The target is a GerMN domain-containing protein.

Target sequence: MITGKTSKPKAKPAAESEGQAAVSGQVYQDSQEVVADSKVQVETQSKVDVVLYFADQGGDLLVPEKREITMVPGLARATVEELINGPKDKTLARTVPEGTKLRDINIEKGLCRVDFSRELKDNHWGGSSGELLTVYSIVDTLTQFPTVKEVEILIEGQKIDSLAGHMDLSVPVTRNNQVIKSIK

Starting minibinder sequence: QSREMRALMRRFERYLELEKELKAEPEGKEAYRIVIAALADPNPSEETLEEMREALDILERVARRFQ

Structure prediction before any mutation:
Amino acid sequence: MITGKTSKPKAKPAAESEGQAAVSGQVYQDSQEVVADSKVQVETQSKVDVVLYFADQGGDLLVPEKREITMVPGLARATVEELINGPKDKTLARTVPEGTKLRDINIEKGLCRVDFSRELKDNHWGGSSGELLTVYSIVDTLTQFPTVKEVEILIEGQKIDSLAGHMDLSVPVTRNNQVIKSIK
Amino acid sequence: QSREMRALMRRFERYLELEKELKAEPEGKEAYRIVIAALADPNPSEETLEEMREALDILERVARRFQ
């Protein structure tokens, strides 16, 4: 006659070094386990399109690249992560230095504060064109979302005066369509 | 709150296959953009969630025109 209630957590006696040599039996050893697999709730696999802005091969302008990303709350974070990962189109060049990490991102009353690791500045290749394309790659990518009117770039949680000495980053930056390559 | 955002996302998923059709209508295009903007927000306010809900009502109305 067996069994009682099995809703109680089983206690496992801790016996340390013993070889279980003899087997017999059957009754109830019970490792009862909760069936986690039947509880796996499918995450959505739905994708949405966002636009990323990377440098053209000449390094003069930004070129839009459409990217499918998994629909998740807080798309702005996922979008910047894809921007950091770089272009998939071989004719485009990255705008964010390798090794850069996204530390945090928030949107409040039209202002997006995006916080990067120090590599954004420390690994930057410099130059006025390079700084401009990096900054507007980030800003034009984030301002595609209507709730983002302007962007403040932080490094290690702190405001910065510039990335490479050419642009004033101590104030929020707005979208610049003049640097986007267009057929117009 | 995140429970409400997840519910609104589930409503929106039904219309992803209709993106092109919805965006061909000006009202649908704007509503689609509002939903995406709300999804972009890492910490949406109650006002943002209300705007998303209203935009989804519009998308559903526009989608019925394709039935």

All structures and binding effects here are model predictions, and experiments might show otherwise.

## Step 1: Leu39Lys

Leu39, in the binder's third helix, rests against target Met71 and Leu75, and its backbone hydrogen-bonds to those of target Gly74 and Leu75. As a result of Leu39Lys, much predicted affinity is lost. No reliable complex emerges, probably because a charge is costly to bury among nonpolar side chains.

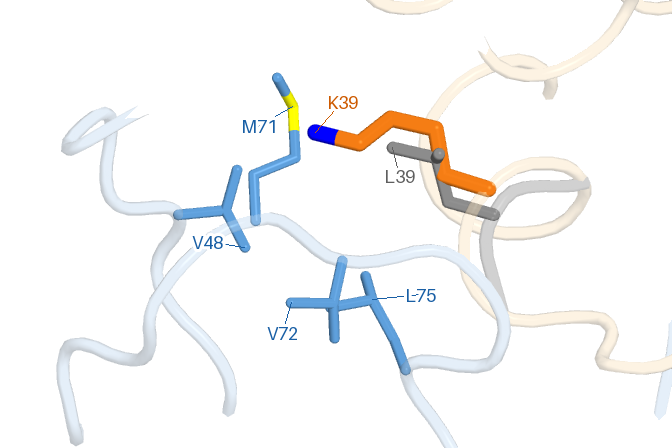
Leu39Lys laid onto the earlier pose, with the old side chain gray, the new one orange, and target Val48, Met71, Val72 and Leu75 blue. The close-ups each come from a single predicted structure, whose polar contacts are dashed; the text counts only contacts that most of the models share.

## Step 2: Met9Leu

Met9, in the binder's first helix, lies across target Met71, Val72 and Pro73. Met9Leu is predicted to disfavor binding. Leucine still meets target Met71 and Pro73 but misses Val72, suggesting that it covers this loop less well.

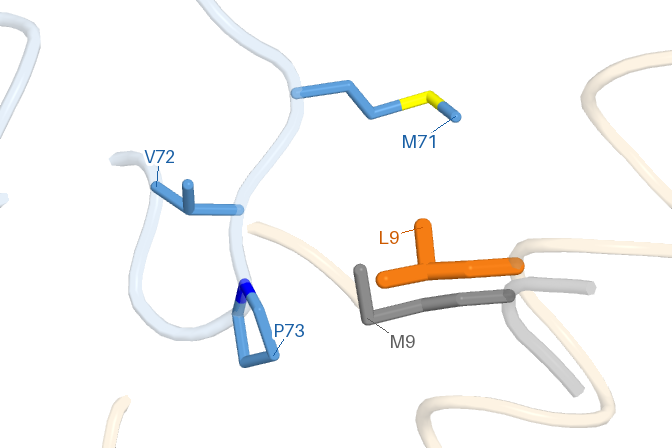
Met9Leu beside target Met71, Val72 and Pro73.

## Step 3: Phe12His

Binder Phe12, a turn further along, presses on target Met71. In silico, Phe12His should lower affinity sharply. The binder can no longer be placed with confidence; the smaller, more polar ring is presumably a poor partner for methionine.

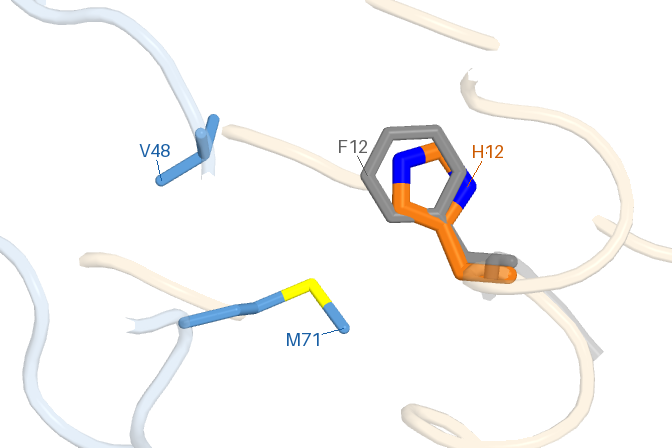
Phe12His beside target Val48 and Met71.

## Step 4: Ala37Lys

Ala37, in the binder's third helix, sits against target Pro146 and Thr147. Carrying Ala37Lys, the design is expected to bind far more weakly than the best design so far. Its placement becomes uncertain, perhaps because a long, charged side chain cannot fit so near the target loop.

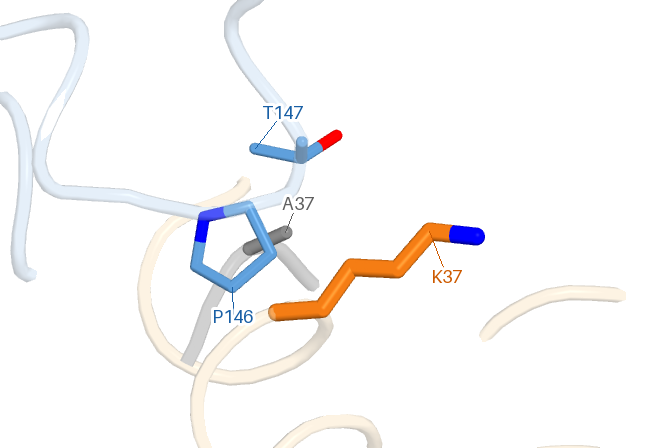
Ala37Lys beside target Pro146 and Thr147.

## Step 5: Leu39Gln

Glutamine replaces binder Leu39, the partner of target Met71 and Leu75. As a result, computed affinity falls steeply. No dependable pose is found, which suggests that this patch rejects a polar side chain even when it is uncharged.

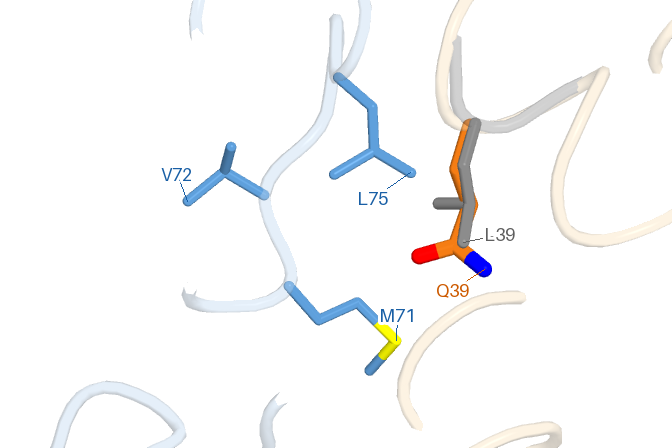
Leu39Gln laid onto the earlier pose, with target Met71, Val72 and Leu75.

## Step 6: Ala37Tyr, Ala40Phe and Pro42Gln

Binder Ala37 touches target Pro146 and Thr147, while binder Ala40 touches target Phe145 and shares a backbone hydrogen bond with target Ala76. In the following binder loop, Pro42 leans on target Ile105 and Ile107. Together, Ala37Tyr, Ala40Phe and Pro42Gln strongly disfavor binding in the model. No convincing complex forms. Aromatic rings may crowd the alanine sites, but no single substitution can be blamed.

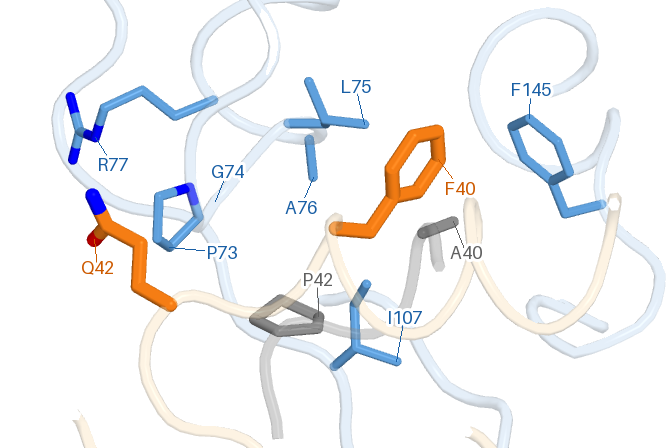
Ala40Phe and Pro42Gln near target Leu75, Ala76, Ile107 and Phe145.

## Step 7: Met9Ile, Glu13Gly and Leu39Ile

Binder Met9, Glu13 and Leu39 all touch target Met71, and Glu13, in the first helix, also meets target Ser46. In silico, Met9Ile, Glu13Gly and Leu39Ile together should leave affinity about the same, so the starting design remains the best design so far.

Both isoleucines preserve their predecessors' contacts, whereas Gly13 only grazes target Ser46. Binder Arg6 gains contact with target Pro73, binder Ile36 loses target Phe145, and binder Glu19 is no longer near target Asp49. Isoleucine appears acceptable at both sites, although gains and losses may cancel.

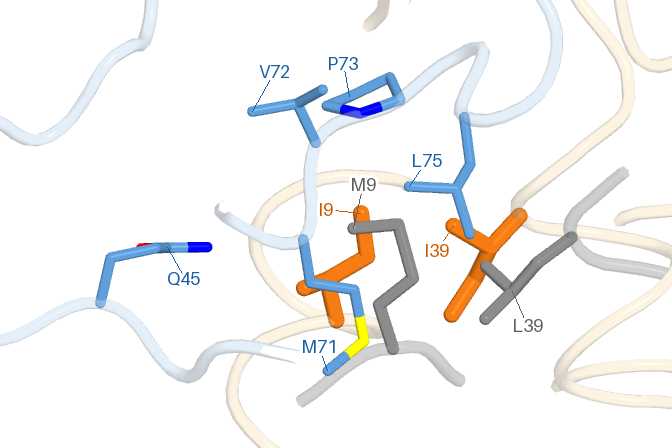
Leu39Ile and Met9Ile near target Met71, Val72, Pro73 and Leu75.

## Step 8: Met9Phe

Phenylalanine replaces binder Met9, which spans target Met71, Val72 and Pro73. Carrying Met9Phe, the binder is predicted to be much weaker than the best design so far. The model settles on no clear pose. Nonpolar character alone seems insufficient here, and the rigid ring may be too bulky.

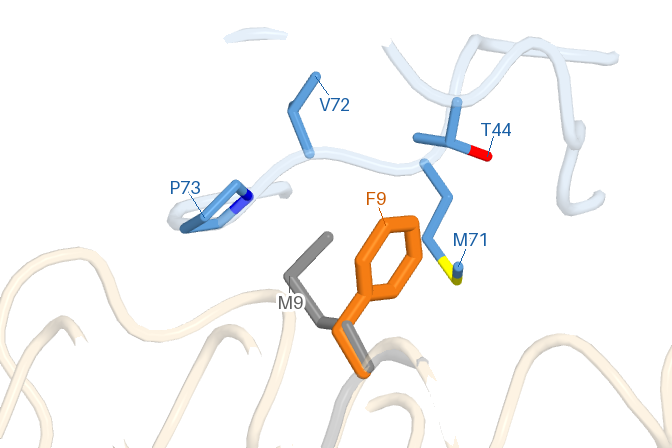
Met9Phe laid onto the earlier pose, with target Thr44, Met71, Val72 and Pro73.

## Step 9: Glu13Asp, Ala40Asp and Pro42Val

On the target, Ser46 and Met71 meet binder Glu13, Ala76 and Phe145 meet binder Ala40, and Ile105 and Ile107 meet binder Pro42. As a result of Glu13Asp, Ala40Asp and Pro42Val, a great deal of predicted affinity is lost. The bound arrangement is unresolved. Burying a carboxylate beside target Phe145 is one plausible cause, though it is not tested alone.

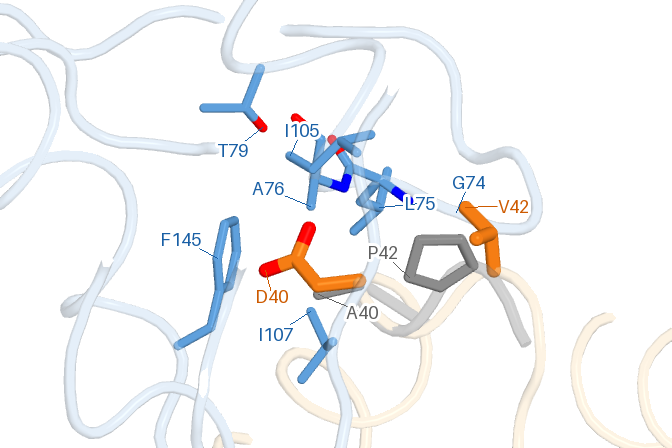
Ala40Asp and Pro42Val laid onto the earlier pose, near target Ala76, Ile105, Ile107 and Phe145.

## Step 10: Glu19Lys

Glu19, in the binder's second helix, lies close to target Asp49, which is also negatively charged. Glu19Lys is predicted to favor binding and is carried forward. The lysine forms a salt bridge with that aspartate, so the gain probably comes from turning repulsion into attraction.

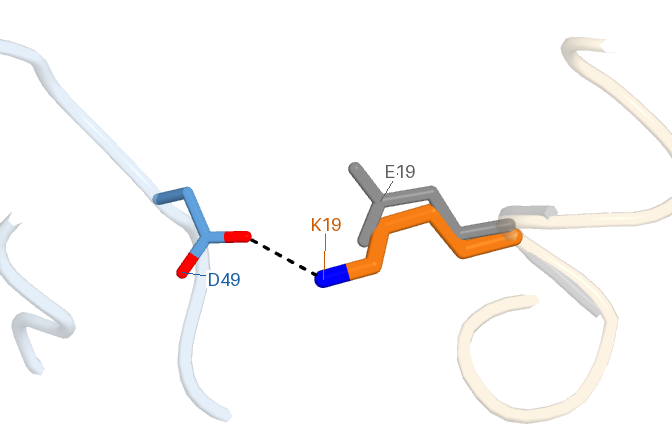
Glu19Lys beside target Asp49, with the old binder laid onto the new pose.

## Step 11: Glu60Arg

Glu60, in the binder's fourth helix, has no lasting contact with the target. In silico, Glu60Arg should not appreciably alter affinity, and the best design so far is unchanged. Arginine finds no partner either, as befits a position away from the interface.

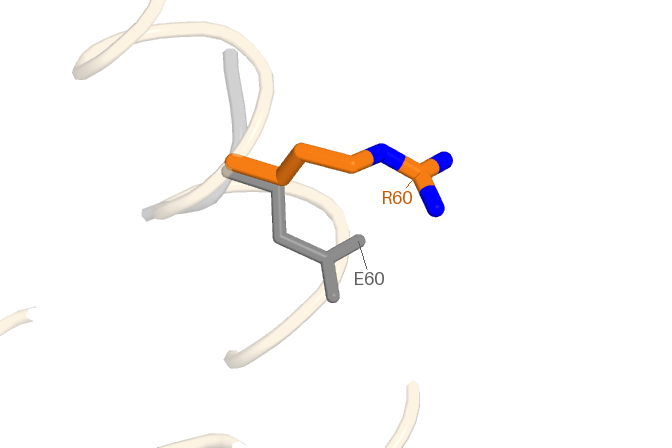
Glu60Arg, with no target residue near enough to draw.

## Step 12: Met5Tyr, Glu13Arg and Tyr32Val

In the binder's first helix, Met5 rests on target Pro73, while Glu13 now hydrogen-bonds to target Thr44 and Ser46 and still touches target Met71. Binder Tyr32, in the third helix, brushes target Val48. Carrying Met5Tyr, Glu13Arg and Tyr32Val, the design is expected to bind far more weakly than the best design so far. No trustworthy pose results. Losing the glutamate's hydrogen bonds may contribute, but the three effects cannot be separated.

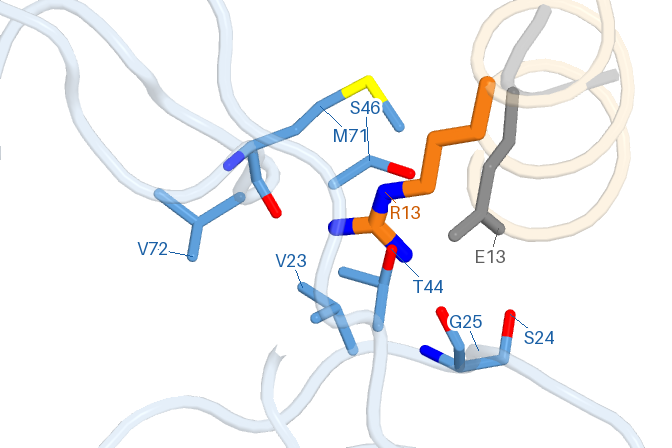
Glu13Arg laid onto the earlier pose, near target Thr44, Ser46 and Met71.

## Step 13: Tyr32Trp, Arg33Glu and Glu60Arg

Binder Tyr32 just reaches target Val48, its neighbor Arg33 lies against target Pro146, and binder Glu60 has no steady partner. As a result of Tyr32Trp, Arg33Glu and Glu60Arg, predicted affinity is gained, and all three are kept.

Trp32 and Arg60 make no persistent contact, and Glu33 only skims target Pro146. Binder Ile36 and Pro42 also lose contact with target Val48 and Asn106, respectively. These contacts do not explain the gain. Since Glu60Arg alone is neutral, one or both of the other substitutions are probably involved.

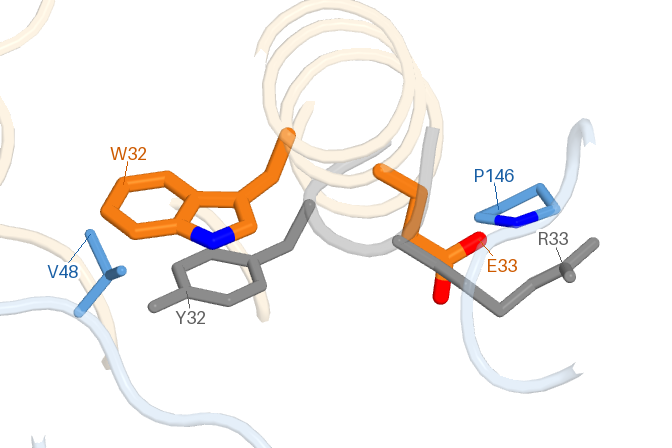
Arg33Glu and Tyr32Trp with target Val48 and Pro146.

## Step 14: Ala37Gly

Glycine replaces binder Ala37, which abuts target Pro146 and Thr147. In the model, Ala37Gly favors binding, and it joins the best design so far. The pose shifts, the glycine backbone hydrogen-bonds to target Thr147, and binder Asp41 comes against target Ile107. Removing the methyl group likely lets the helix settle closer, consistent with the poor showing of the lysine and tyrosine variants here.

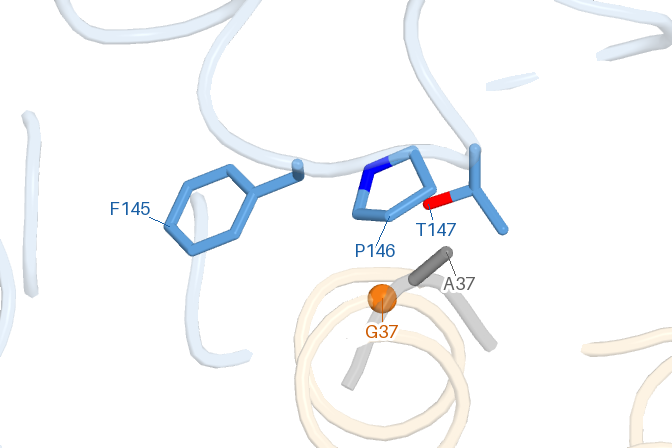
Ala37Gly beside target Phe145, Pro146 and Thr147.

## Step 15: Leu39His

Binder Leu39 now touches target Val72 as well as Met71 and Leu75. In silico, Leu39His should lower affinity greatly, so leucine stays. Histidine retains the backbone hydrogen bonds and the contacts with target Met71 and Leu75, and hydrogen-bonds to the backbone of target Val72. However, the binder shifts and its Met5 leaves target Pro73. The new bond apparently cannot repay the cost of a polar group in this nonpolar patch.

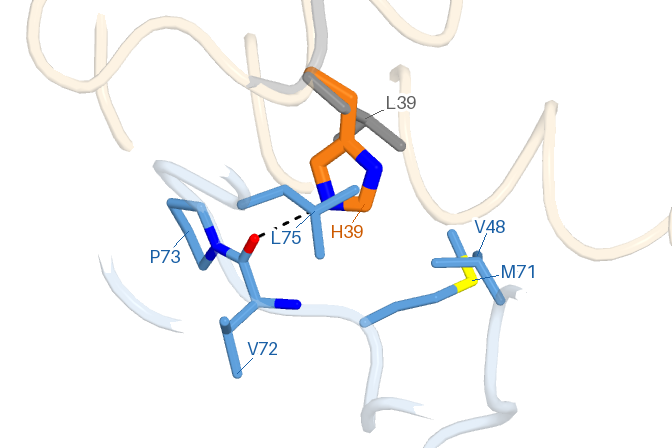
Leu39His among target Val48, Met71, Val72, Pro73 and Leu75.

## Step 16: Thr48Leu

Thr48, in the binder's fourth helix, makes no consistent contact with the target. Carrying Thr48Leu, the binder is predicted to be stronger than the best design so far, and the substitution is kept. The pose adjusts and leucine reaches target Thr147, probably extending the buried surface with its longer, nonpolar side chain.

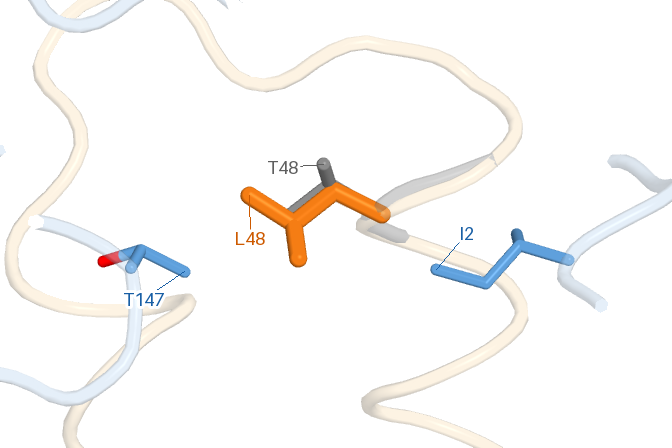
Thr48Leu with target Ile2 and Thr147, the old binder laid onto the new pose.

## Step 17: Ala40Val

Binder Ala40 touches target Phe145 and now shares backbone hydrogen bonds with target Leu75 and Ala76. As a result of Ala40Val, computed affinity is lost, so alanine stays. Valine presses on all three target residues, but the binder moves, the hydrogen bond to target Leu75 disappears, and binder Leu48 parts from target Thr147. Even modest extra bulk seems to lever the binder out of position.

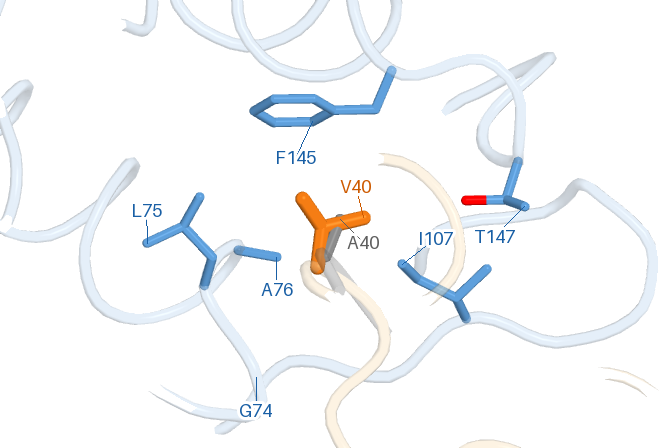
Ala40Val near target Leu75, Ala76, Phe145 and Thr147.

## The final design

The best design overall carries Glu19Lys, Tyr32Trp, Arg33Glu, Ala37Gly, Thr48Leu and Glu60Arg. It is predicted to bind far better than the starting design, with a confidently modelled interface.

Final sequence: QSREMRALMRRFERYLELKKELKAEPEGKEAWEIVIGALADPNPSEELLEEMREALDILRRVARRFQ

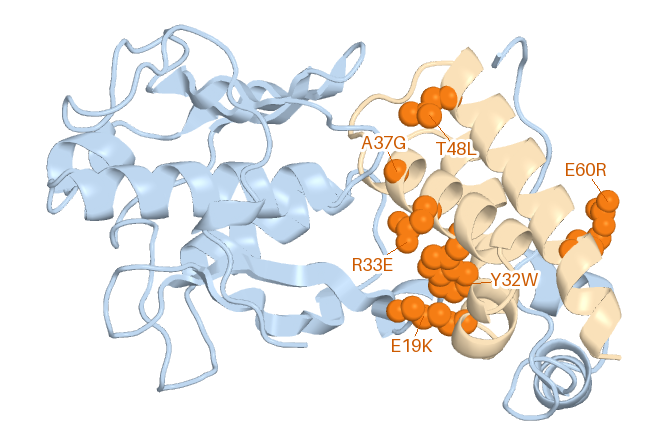
The final complex, with the target pale blue, the binder pale orange and the side chains that differ from the start as orange spheres.

## What the target wants from a binder

The predictions favor a nonpolar cluster around target Met71 to Leu75, supplied by binder Met5, Met9, Phe12 and Leu39. Isoleucine appears tolerated at binder positions 9 and 39, though it is tried only in combination. They disfavor polar or charged residues at 39, histidine at 12, and leucine or especially phenylalanine at 9.

Where the binder's third helix meets the target through its backbone, the predictions favor small residues, glycine at 37 and alanine at 40, and penalize added bulk. Binder Glu13 and Pro42 keep their partners, target Ser46 for the former and target Ile105 and Ile107 for the latter, though neither is tested alone.

Around this core, the predictions favor a positive rather than a negative charge at binder position 19, facing target Asp49, and leucine at binder position 48, reaching target Thr147.